A minibinder against the PIK helical domain of Arabidopsis phosphatidylinositol 4-kinase alpha 1

A glutamate with an arginine for a close neighbour marked this site on the target, the PIK helical domain of phosphatidylinositol 4-kinase alpha 1 from Arabidopsis thaliana. Beside that pair lay a helical surface of leucine, isoleucine and glutamine side chains.

The target sequence was: TEYAKTAFSVDPRIALSVASRFPANASVKSEVTQLVQTNIVDLRTIPEALPYFVTPKNVEENSVLLQQLPHWAACSITQALEFLTPAYKGHPRVMAYVLRVLESYPPERVTFFMPQLVQSLRYDDGRLVEGYLLRATQRSDIFAHILIWHLQGEDVQETPKDGSIDKNAAFQEILPQ

The starting design, a 77-residue helical minibinder, was: GEESEEERMRDIRISARILFRVMLNLQEKLREEYRKGRHHSPRARLVRSIIRHLRAVVLAMAAAVGNKELITKTLNA

Here is the predicted structure of the unmutated complex.
Amino acid sequence: TEYAKTAFSVDPRIALSVASRFPANASVKSEVTQLVQTNIVDLRTIPEALPYFVTPKNVEENSVLLQQLPHWAACSITQALEFLTPAYKGHPRVMAYVLRVLESYPPERVTFFMPQLVQSLRYDDGRLVEGYLLRATQRSDIFAHILIWHLQGEDVQETPKDGSIDKNAAFQEILPQ
Amino acid sequence: GEESEEERMRDIRISARILFRVMLNLQEKLREEYRKGRHHSPRARLVRSIIRHLRAVVLAMAAAVGNKELITKTLNA
Repeated sequence: TEYAKTAFSVDPRIALSVASRFPANASVKSEVTQLVQTNIVDLRTIPEALPYFVTPKNVEENSVLLQQLPHWAACSITQALEFLTPAYKGHPRVMAYVLRVLESYPPERVTFFMPQLVQSLRYDDGRLVEGYLLRATQRSDIFAHILIWHLQGEDVQETPKDGSIDKNAAFQEILPQ
Repeated sequence: GEESEEERMRDIRISARILFRVMLNLQEKLREEYRKGRHHSPRARLVRSIIRHLRAVVLAMAAAVGNKELITKTLNA
């Protein structure tokens, strides 16, 4: 609508805020998308604009707009984790941006999102998320401890007992005296 | 079913690989503490405890998925 254009001309963050409050409004979304993509260089300090040009469509088409990612201000951890999903197909520029963002946060802050981060390992073909996890464990003992608890799973987190699943029984037989 | 068990085994395989590498990184951290003369610091004691735990976990996971190479690497590490 004309409101999106007007708000954008005053301050792009206003238009982005309006679009975020009405996500089901296709007209507003389309108009803000066009405004972001046509003014992209001016928006590099506004991470809230990222969803309007870092899209599954633009990833699929290898849009030249993705070349802006090295210049973009860091987004939230939540947004970075969204870019790790299969919808973005591990696009190299998207992955490089995401890793830069995660590295910019203290690892302890990232631990709040550990379940989602670990889930992304299922489609981490380039082992890029794995690399981040290993570097973060070097930066923080707390991060290392939490990562270990998430990766070892329920069967190993509890004290093994006789009658556990066969994997636990094999584990018990390996242990030295 | 079969697909769920296959996904579970894949998850264990990926996790075991990463935990083995975390264990190696922690061993190097421990060696740095030793080089600095901090053998008996609270951090050195904590890291040794974590390494012992990780060795056991990685061995169990490797055994569960039948990864003999990882078992050998973990025992030798």

Nothing was measured at the bench, so every structure and outcome here was a computed prediction. Each step made substitutions in the template, meaning the best design up to that point, and was judged against it.

The first step changed the binder's arginine 8 to serine, arginine 10 to tryptophan and leucine 59 to methionine. On helix 1, Arg8 had formed a salt bridge with target Asp155, and Arg10 a hydrogen bond to the backbone of target Arg122. On helix 2, Leu59 had rested against target Ile174. I'd call the trio a loser for predicted binding. Ser8 hydrogen-bonded to target Gln157, while Trp10 and Met59 only grazed the surface. Losing the arginines' polar contacts may have mattered, but no single substitution could be blamed.

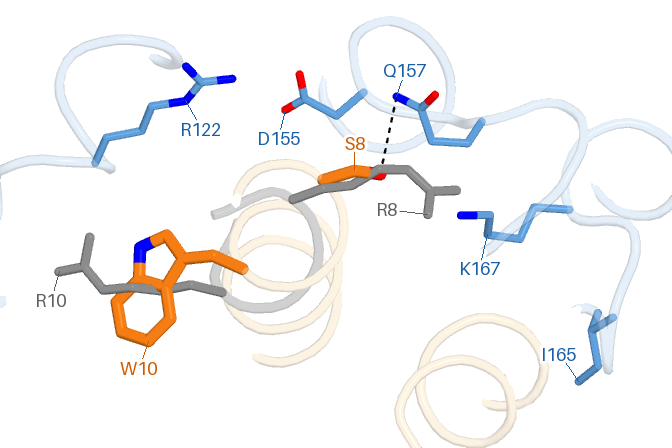
Arginine 8 to serine and arginine 10 to tryptophan, with old side chains gray, new ones orange, and target residues including Arg122, Asp155 and Gln157 blue. Here and below, any dashes link polar atoms that lie close in one sampled model; the text goes by what most predictions agree on, which may be fewer bonds.

Next came arginine 8 to glutamine, arginine 17 to glutamate and methionine 61 to proline. Binder Arg8 had paired with target Asp155, Arg17 had lain along target Arg127 while pairing with Glu130, and Met61 on helix 2 had touched target Gln152. Relative to the template, the predicted interaction was far weaker, and the binder could not be placed reliably. A carboxylate facing Glu130 and a proline within a helix were both plausible causes.

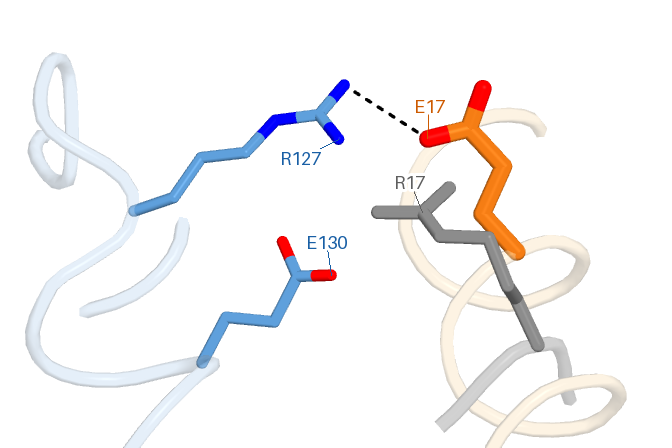
Arginine 17 to glutamate, with target Arg127 and Glu130.

Valine 57 to asparagine was tried alone, at a helix 2 position that had nestled against target Gln152 and Val156. Modelled binding was worse than the template's. Asn57 hydrogen-bonded to target Gln152 and Lys167, but binder His53 and Met61 both lost hold of Gln152. I suspect the new amide disturbed an arrangement that the small, nonpolar valine had supported.

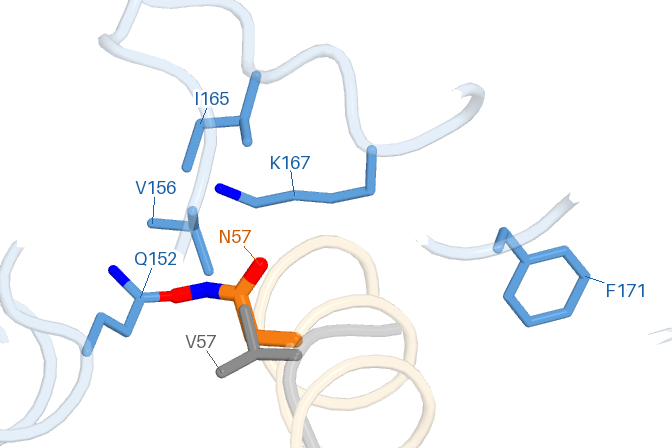
Valine 57 to asparagine, with target residues including Gln152, Val156 and Lys167.

On helix 1, serine 15 to methionine was paired with valine 22 to tyrosine. Ser15 had sat against target Leu151, and Val22 against target Ile148. I'd count this a heavy loss for predicted binding. No trustworthy pose emerged, perhaps because one or both larger side chains held the helix off the hydrophobic surface.

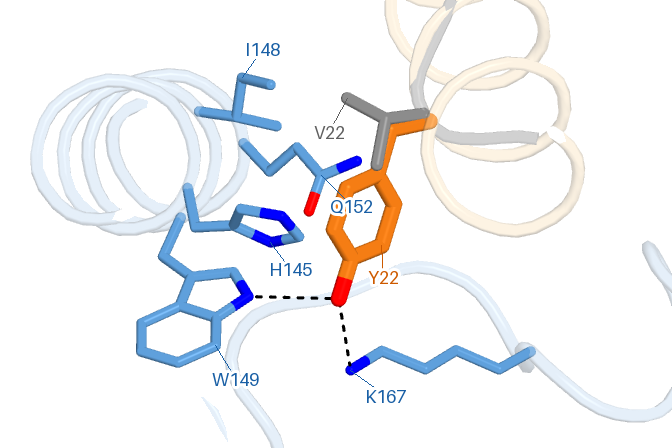
Valine 22 to tyrosine, with the old binder overlaid on the new pose and target residues including His145, Ile148 and Trp149.

The following step changed leucine 19 to phenylalanine, alanine 63 to tryptophan and alanine 64 to leucine. Leu19, on helix 1, had fitted among target Ile148, Leu151 and Gln152, while the helix 2 alanines had brushed target Ala170 and Lys167. The computed interaction came out much weaker than the template's, with no dependable placement. All three substitutions added bulk, so crowding was a reasonable guess.

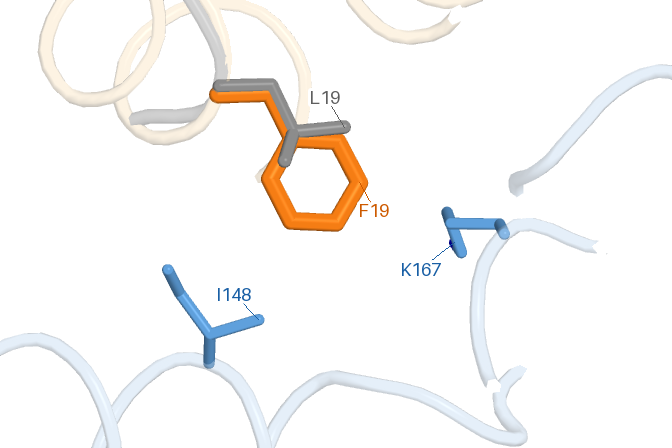
Leucine 19 to phenylalanine, with the old binder overlaid on the new pose and target Ile148 and Lys167.

Histidine 53 to leucine and valine 57 to serine came together on helix 2. His53 had hydrogen-bonded to target Gln152, and Val57 had leaned on that glutamine and target Val156. Expected binding was far worse than the template's, and the pose was uncertain. Leucine could not supply the hydrogen bond and serine offered less nonpolar surface, so both may have undermined the contact around Gln152.

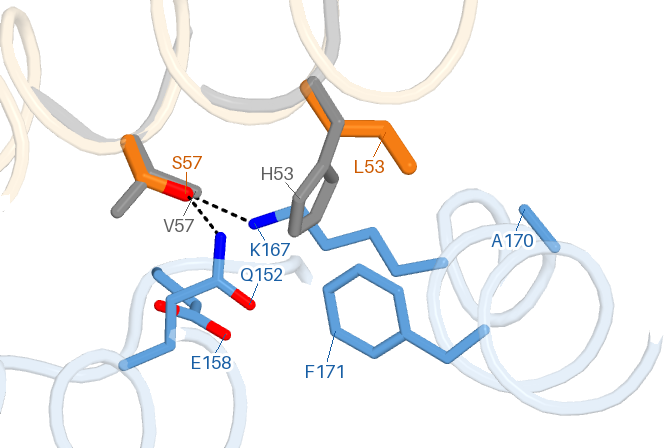
Valine 57 to serine and histidine 53 to leucine, with the old binder overlaid on the new pose and target residues including Gln152 and Phe171.

Then came arginine 8 to tryptophan, valine 22 to phenylalanine and valine 57 to asparagine. Their target partners had been Asp155 for Arg8, Ile148 for Val22, and Gln152 and Val156 for Val57. I'd call this set a loser for predicted binding, by a wide margin. No convincing complex formed. Asn57 alone had cost less, which suggested that one or both aromatic rings added to the damage.

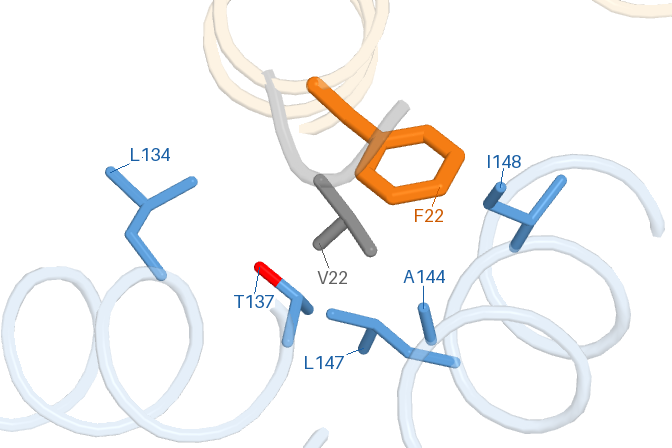
Valine 22 to phenylalanine, with target residues including Leu134, Thr137 and Ile148.

Alanine 60 to arginine and alanine 64 to glutamate altered helix 2, where Ala60 had lacked a consistent partner and Ala64 had only skimmed target Lys167. The modelled interaction was neither appreciably stronger nor weaker, so the starting design remained the template. Arg60 reached target Val156, Thr159 and the backbone of Gln152, while Glu64 found nothing lasting. The pose shifted and binder Val22 left target Ile148, so gains and losses may have cancelled.

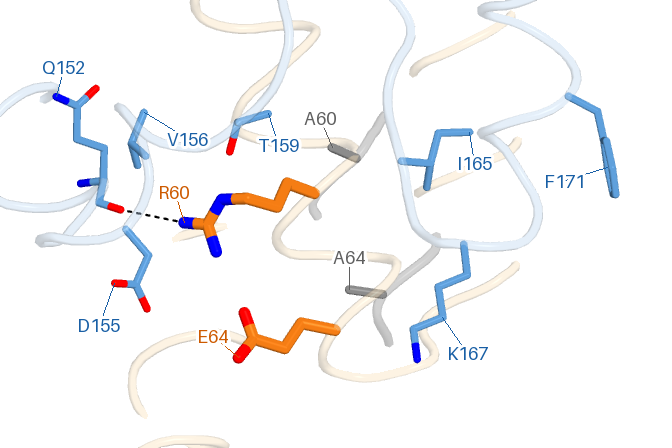
Alanine 60 to arginine and alanine 64 to glutamate, with target residues including Gln152, Val156 and Thr159.

Arginine 21 to lysine was a single substitution on helix 1. Arg21 had formed a salt bridge with target Glu130 and lain against Leu134, close to the like charge of target Arg127. Predicted binding was better than the template's, and Lys21 was carried forward. It kept the same partners, so its own contacts did not explain the gain. The pose shifted and binder Ile14 met target Leu121, but that contact had also appeared in steps that brought no benefit.

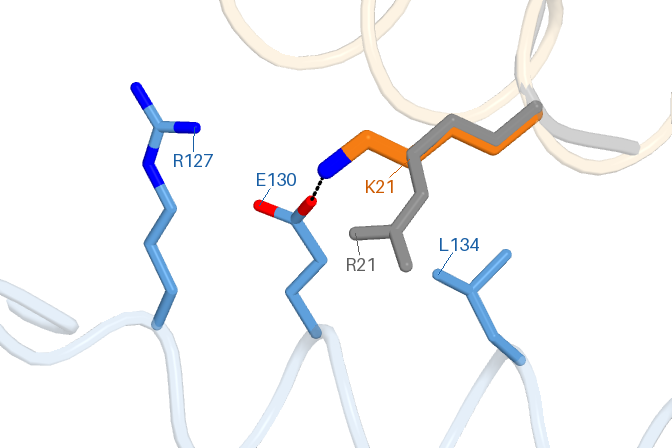
Arginine 21 to lysine, with the old binder overlaid on the new pose and target Arg127, Glu130 and Leu134.

One helical turn away came arginine 17 to asparagine. Arg17 had run alongside target Arg127 and paired with target Glu130. I'd judge this a large loss for predicted binding. Asn17 made no lasting contact, probably being too short to reach as well as uncharged. The arginine's salt bridge and packing apparently outweighed any repulsion from Arg127.

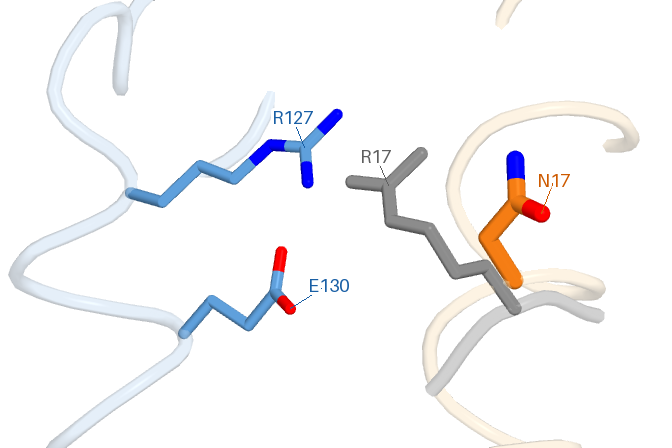
Arginine 17 to asparagine, with target Arg127 and Glu130.

Another step combined arginine 8 to asparagine, leucine 19 to phenylalanine and isoleucine 50 to methionine. Arg8 had paired with target Asp155, Leu19 had contacted target Ile148, Leu151 and Gln152, and Ile50 on helix 2 had met target Phe171. Relative to the template, the computed interaction was far weaker, leaving the binder without a credible position. Phe19 had now featured in two large losses, hinting at limited room there, though it was never tested alone.

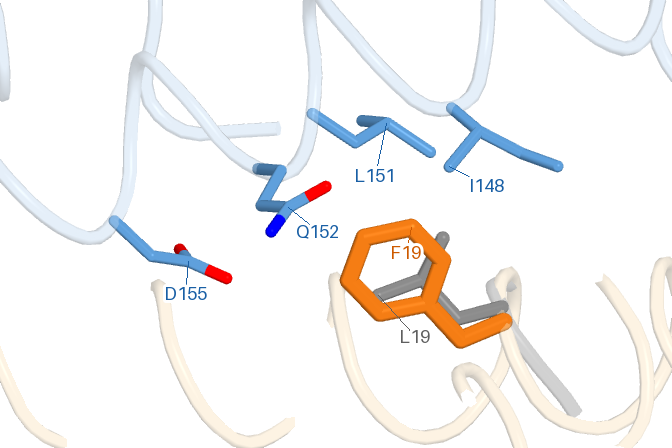
Leucine 19 to phenylalanine, with the old binder overlaid on the new pose and target residues including Ile148, Leu151 and Gln152.

Aspartate 11 to arginine was made alongside leucine 46 to tyrosine. Asp11 on helix 1 had formed a salt bridge with target Arg122, and Leu46 on helix 2 had scarcely reached target Ile174. Modelled binding was better than the template's, and both substitutions were kept. Arg11 had no settled partner, and Tyr46 only brushed target Asp141 and His145. These contacts did not account for the improvement.

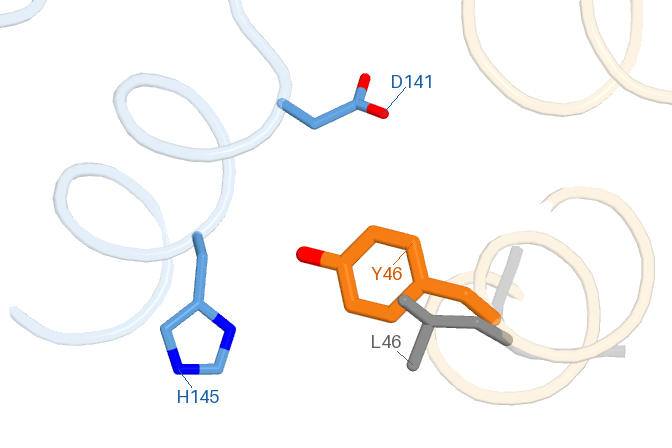
Leucine 46 to tyrosine, with the old binder overlaid on the new pose and target Asp141 and His145.

Arginine 43 to aspartate reversed a helix 2 charge that had paired with target Asp141. I'd call it neutral for predicted binding, and it was not retained. Asp43 had no regular contact, while binder Arg52 and Ala56 settled against target Phe171. Either the salt bridge contributed little or the new packing compensated.

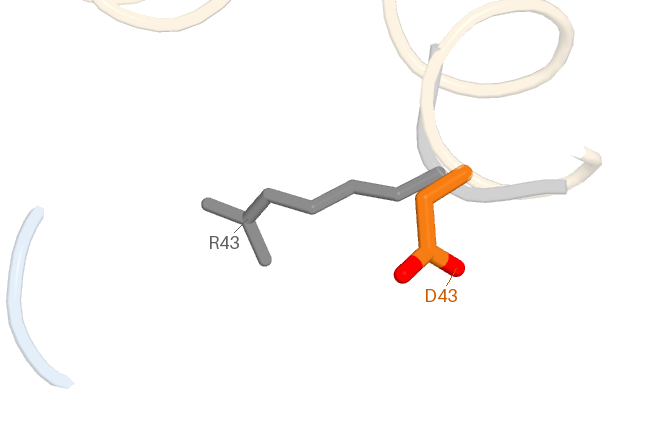
Arginine 43 to aspartate, with the old binder overlaid on the new pose and no target residue near enough to draw.

Back on helix 1, isoleucine 18 to tyrosine accompanied lysine 21 to asparagine. Ile18 had sat among target Leu121, Glu130 and Leu151, and Lys21 had engaged target Glu130 and Leu134. The predicted interaction was much weaker than the template's, with no reliable pose. A ring in a space suited to isoleucine, the loss of a charge partner for Glu130, or both could have been responsible.

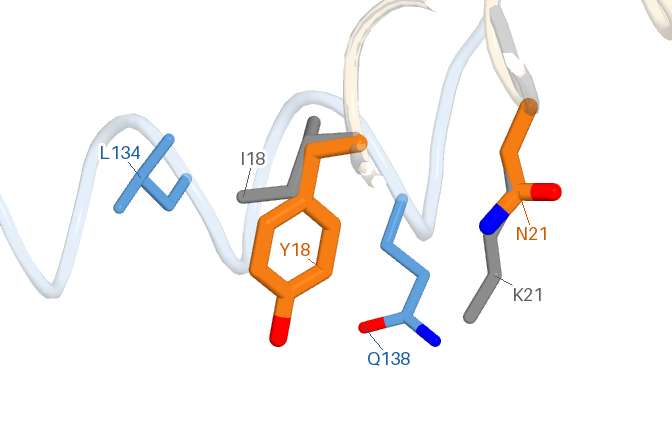
Isoleucine 18 to tyrosine and lysine 21 to asparagine, with the old binder overlaid on the new pose and target Leu134 and Gln138.

Alanine 60 to valine enlarged a helix 2 residue that, in this template, had just grazed target Ile174. Expected binding was on par with the template's, and the alanine stayed. Val60 touched target Lys167, but binder Val22 lost target Ile148 and binder Lys29 lost its salt bridge to target Asp141. Again, a larger residue here seemed merely to trade contacts.

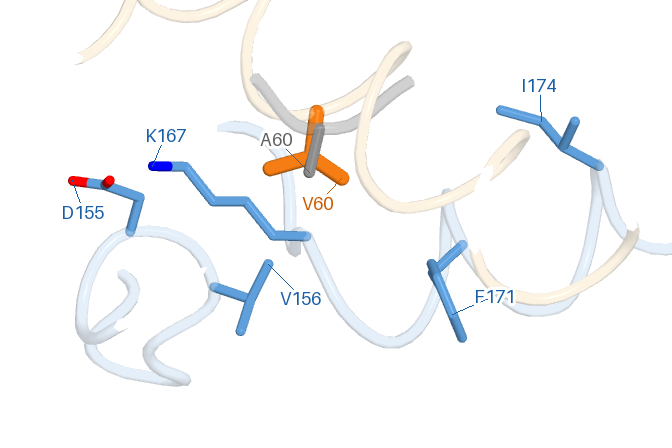
Alanine 60 to valine, with target residues including Val156, Lys167 and Ile174.

Tyrosine 46 to asparagine was then combined with valine 57 to tyrosine. Tyr46 had lightly touched target Asp141 and His145, and Val57 had pressed against target Gln152. I'd call the pair a loser for computed binding. Asn46 had no stable partner, and although Tyr57 still met Gln152, binder His53 lost its hydrogen bond to it. The same bond had gone with Asn57, suggesting that valine helped preserve it, though position 46 may have shared the blame.

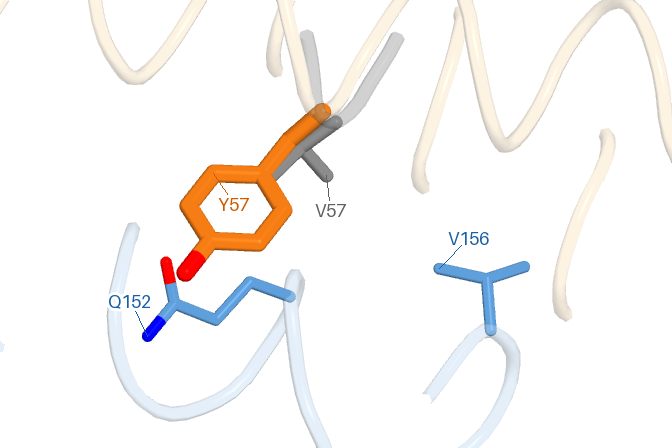
Valine 57 to tyrosine, with target Gln152 and Val156.

The next step changed asparagine 25 to isoleucine, isoleucine 50 to valine and alanine 64 to methionine. Asn25 on helix 1 had rested on target Gln138, Ile50 had skimmed target His145 and Ile148, and Ala64 had lacked a steady partner. Relative to the template, the predicted interaction was stronger, and all three were kept. Ile25 spread across target Leu134, Thr137 and Gln138, and binder Val22 gained target Thr137, while Val50 and Met64 made only glancing contacts. Wider nonpolar packing at position 25 was the likeliest explanation, though no variant isolated it.

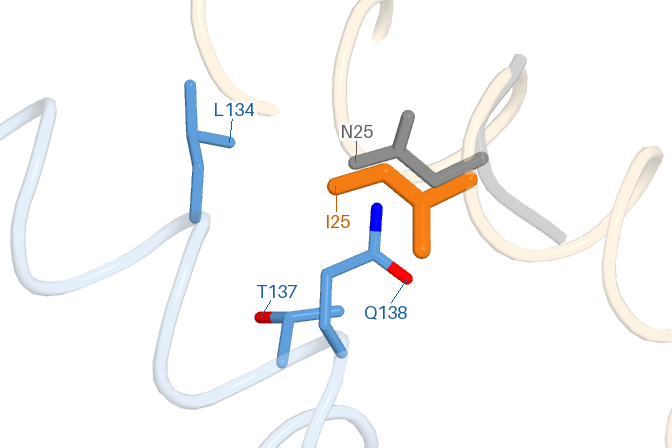
Asparagine 25 to isoleucine, with target Leu134, Thr137 and Gln138.

That design was the best overall, carrying Arg11, Lys21, Ile25, Tyr46, Val50 and Met64. Its predicted binding was far better than the starting design's, and its interface was modelled with confidence.

Its sequence was: GEESEEERMRRIRISARILFKVMLILQEKLREEYRKGRHHSPRARYVRSVIRHLRAVVLAMAAMVGNKELITKTLNA

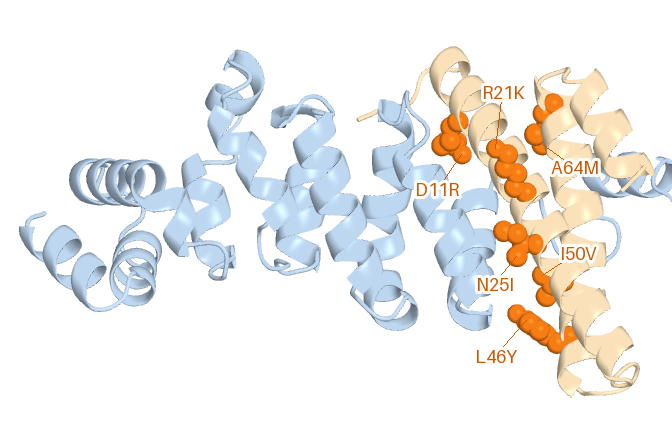
The whole final complex, with the target pale blue, the binder pale orange, and side chains that differ from the start as orange spheres.

For this target, the predictions favored a binder whose first helix laid aliphatic side chains at positions 18, 19, 22 and 25, with a small serine at 15, across target Leu121, Leu134, Thr137, Ile148 and Leu151. They favored long, positive side chains facing target Glu130, with the clearest evidence for arginine at binder position 17 and for lysine over arginine at 21. In the best design, binder Arg8 and Arg11 also paired with target Asp155, binder Lys29 paired with target Asp141, and binder Tyr46 hydrogen-bonded to target His145, although their separate contributions were untested.

On the second helix, the predictions favored His53 hydrogen-bonding to target Gln152, with a compact, nonpolar Val57 beside it. Binder positions 43 and 60 tolerated change without benefit. The things to avoid were a short or acidic residue at 17, a polar or bulky one at 57 and, judging only from combined substitutions, proline at 61 and aromatic rings at 18, 19 or 22.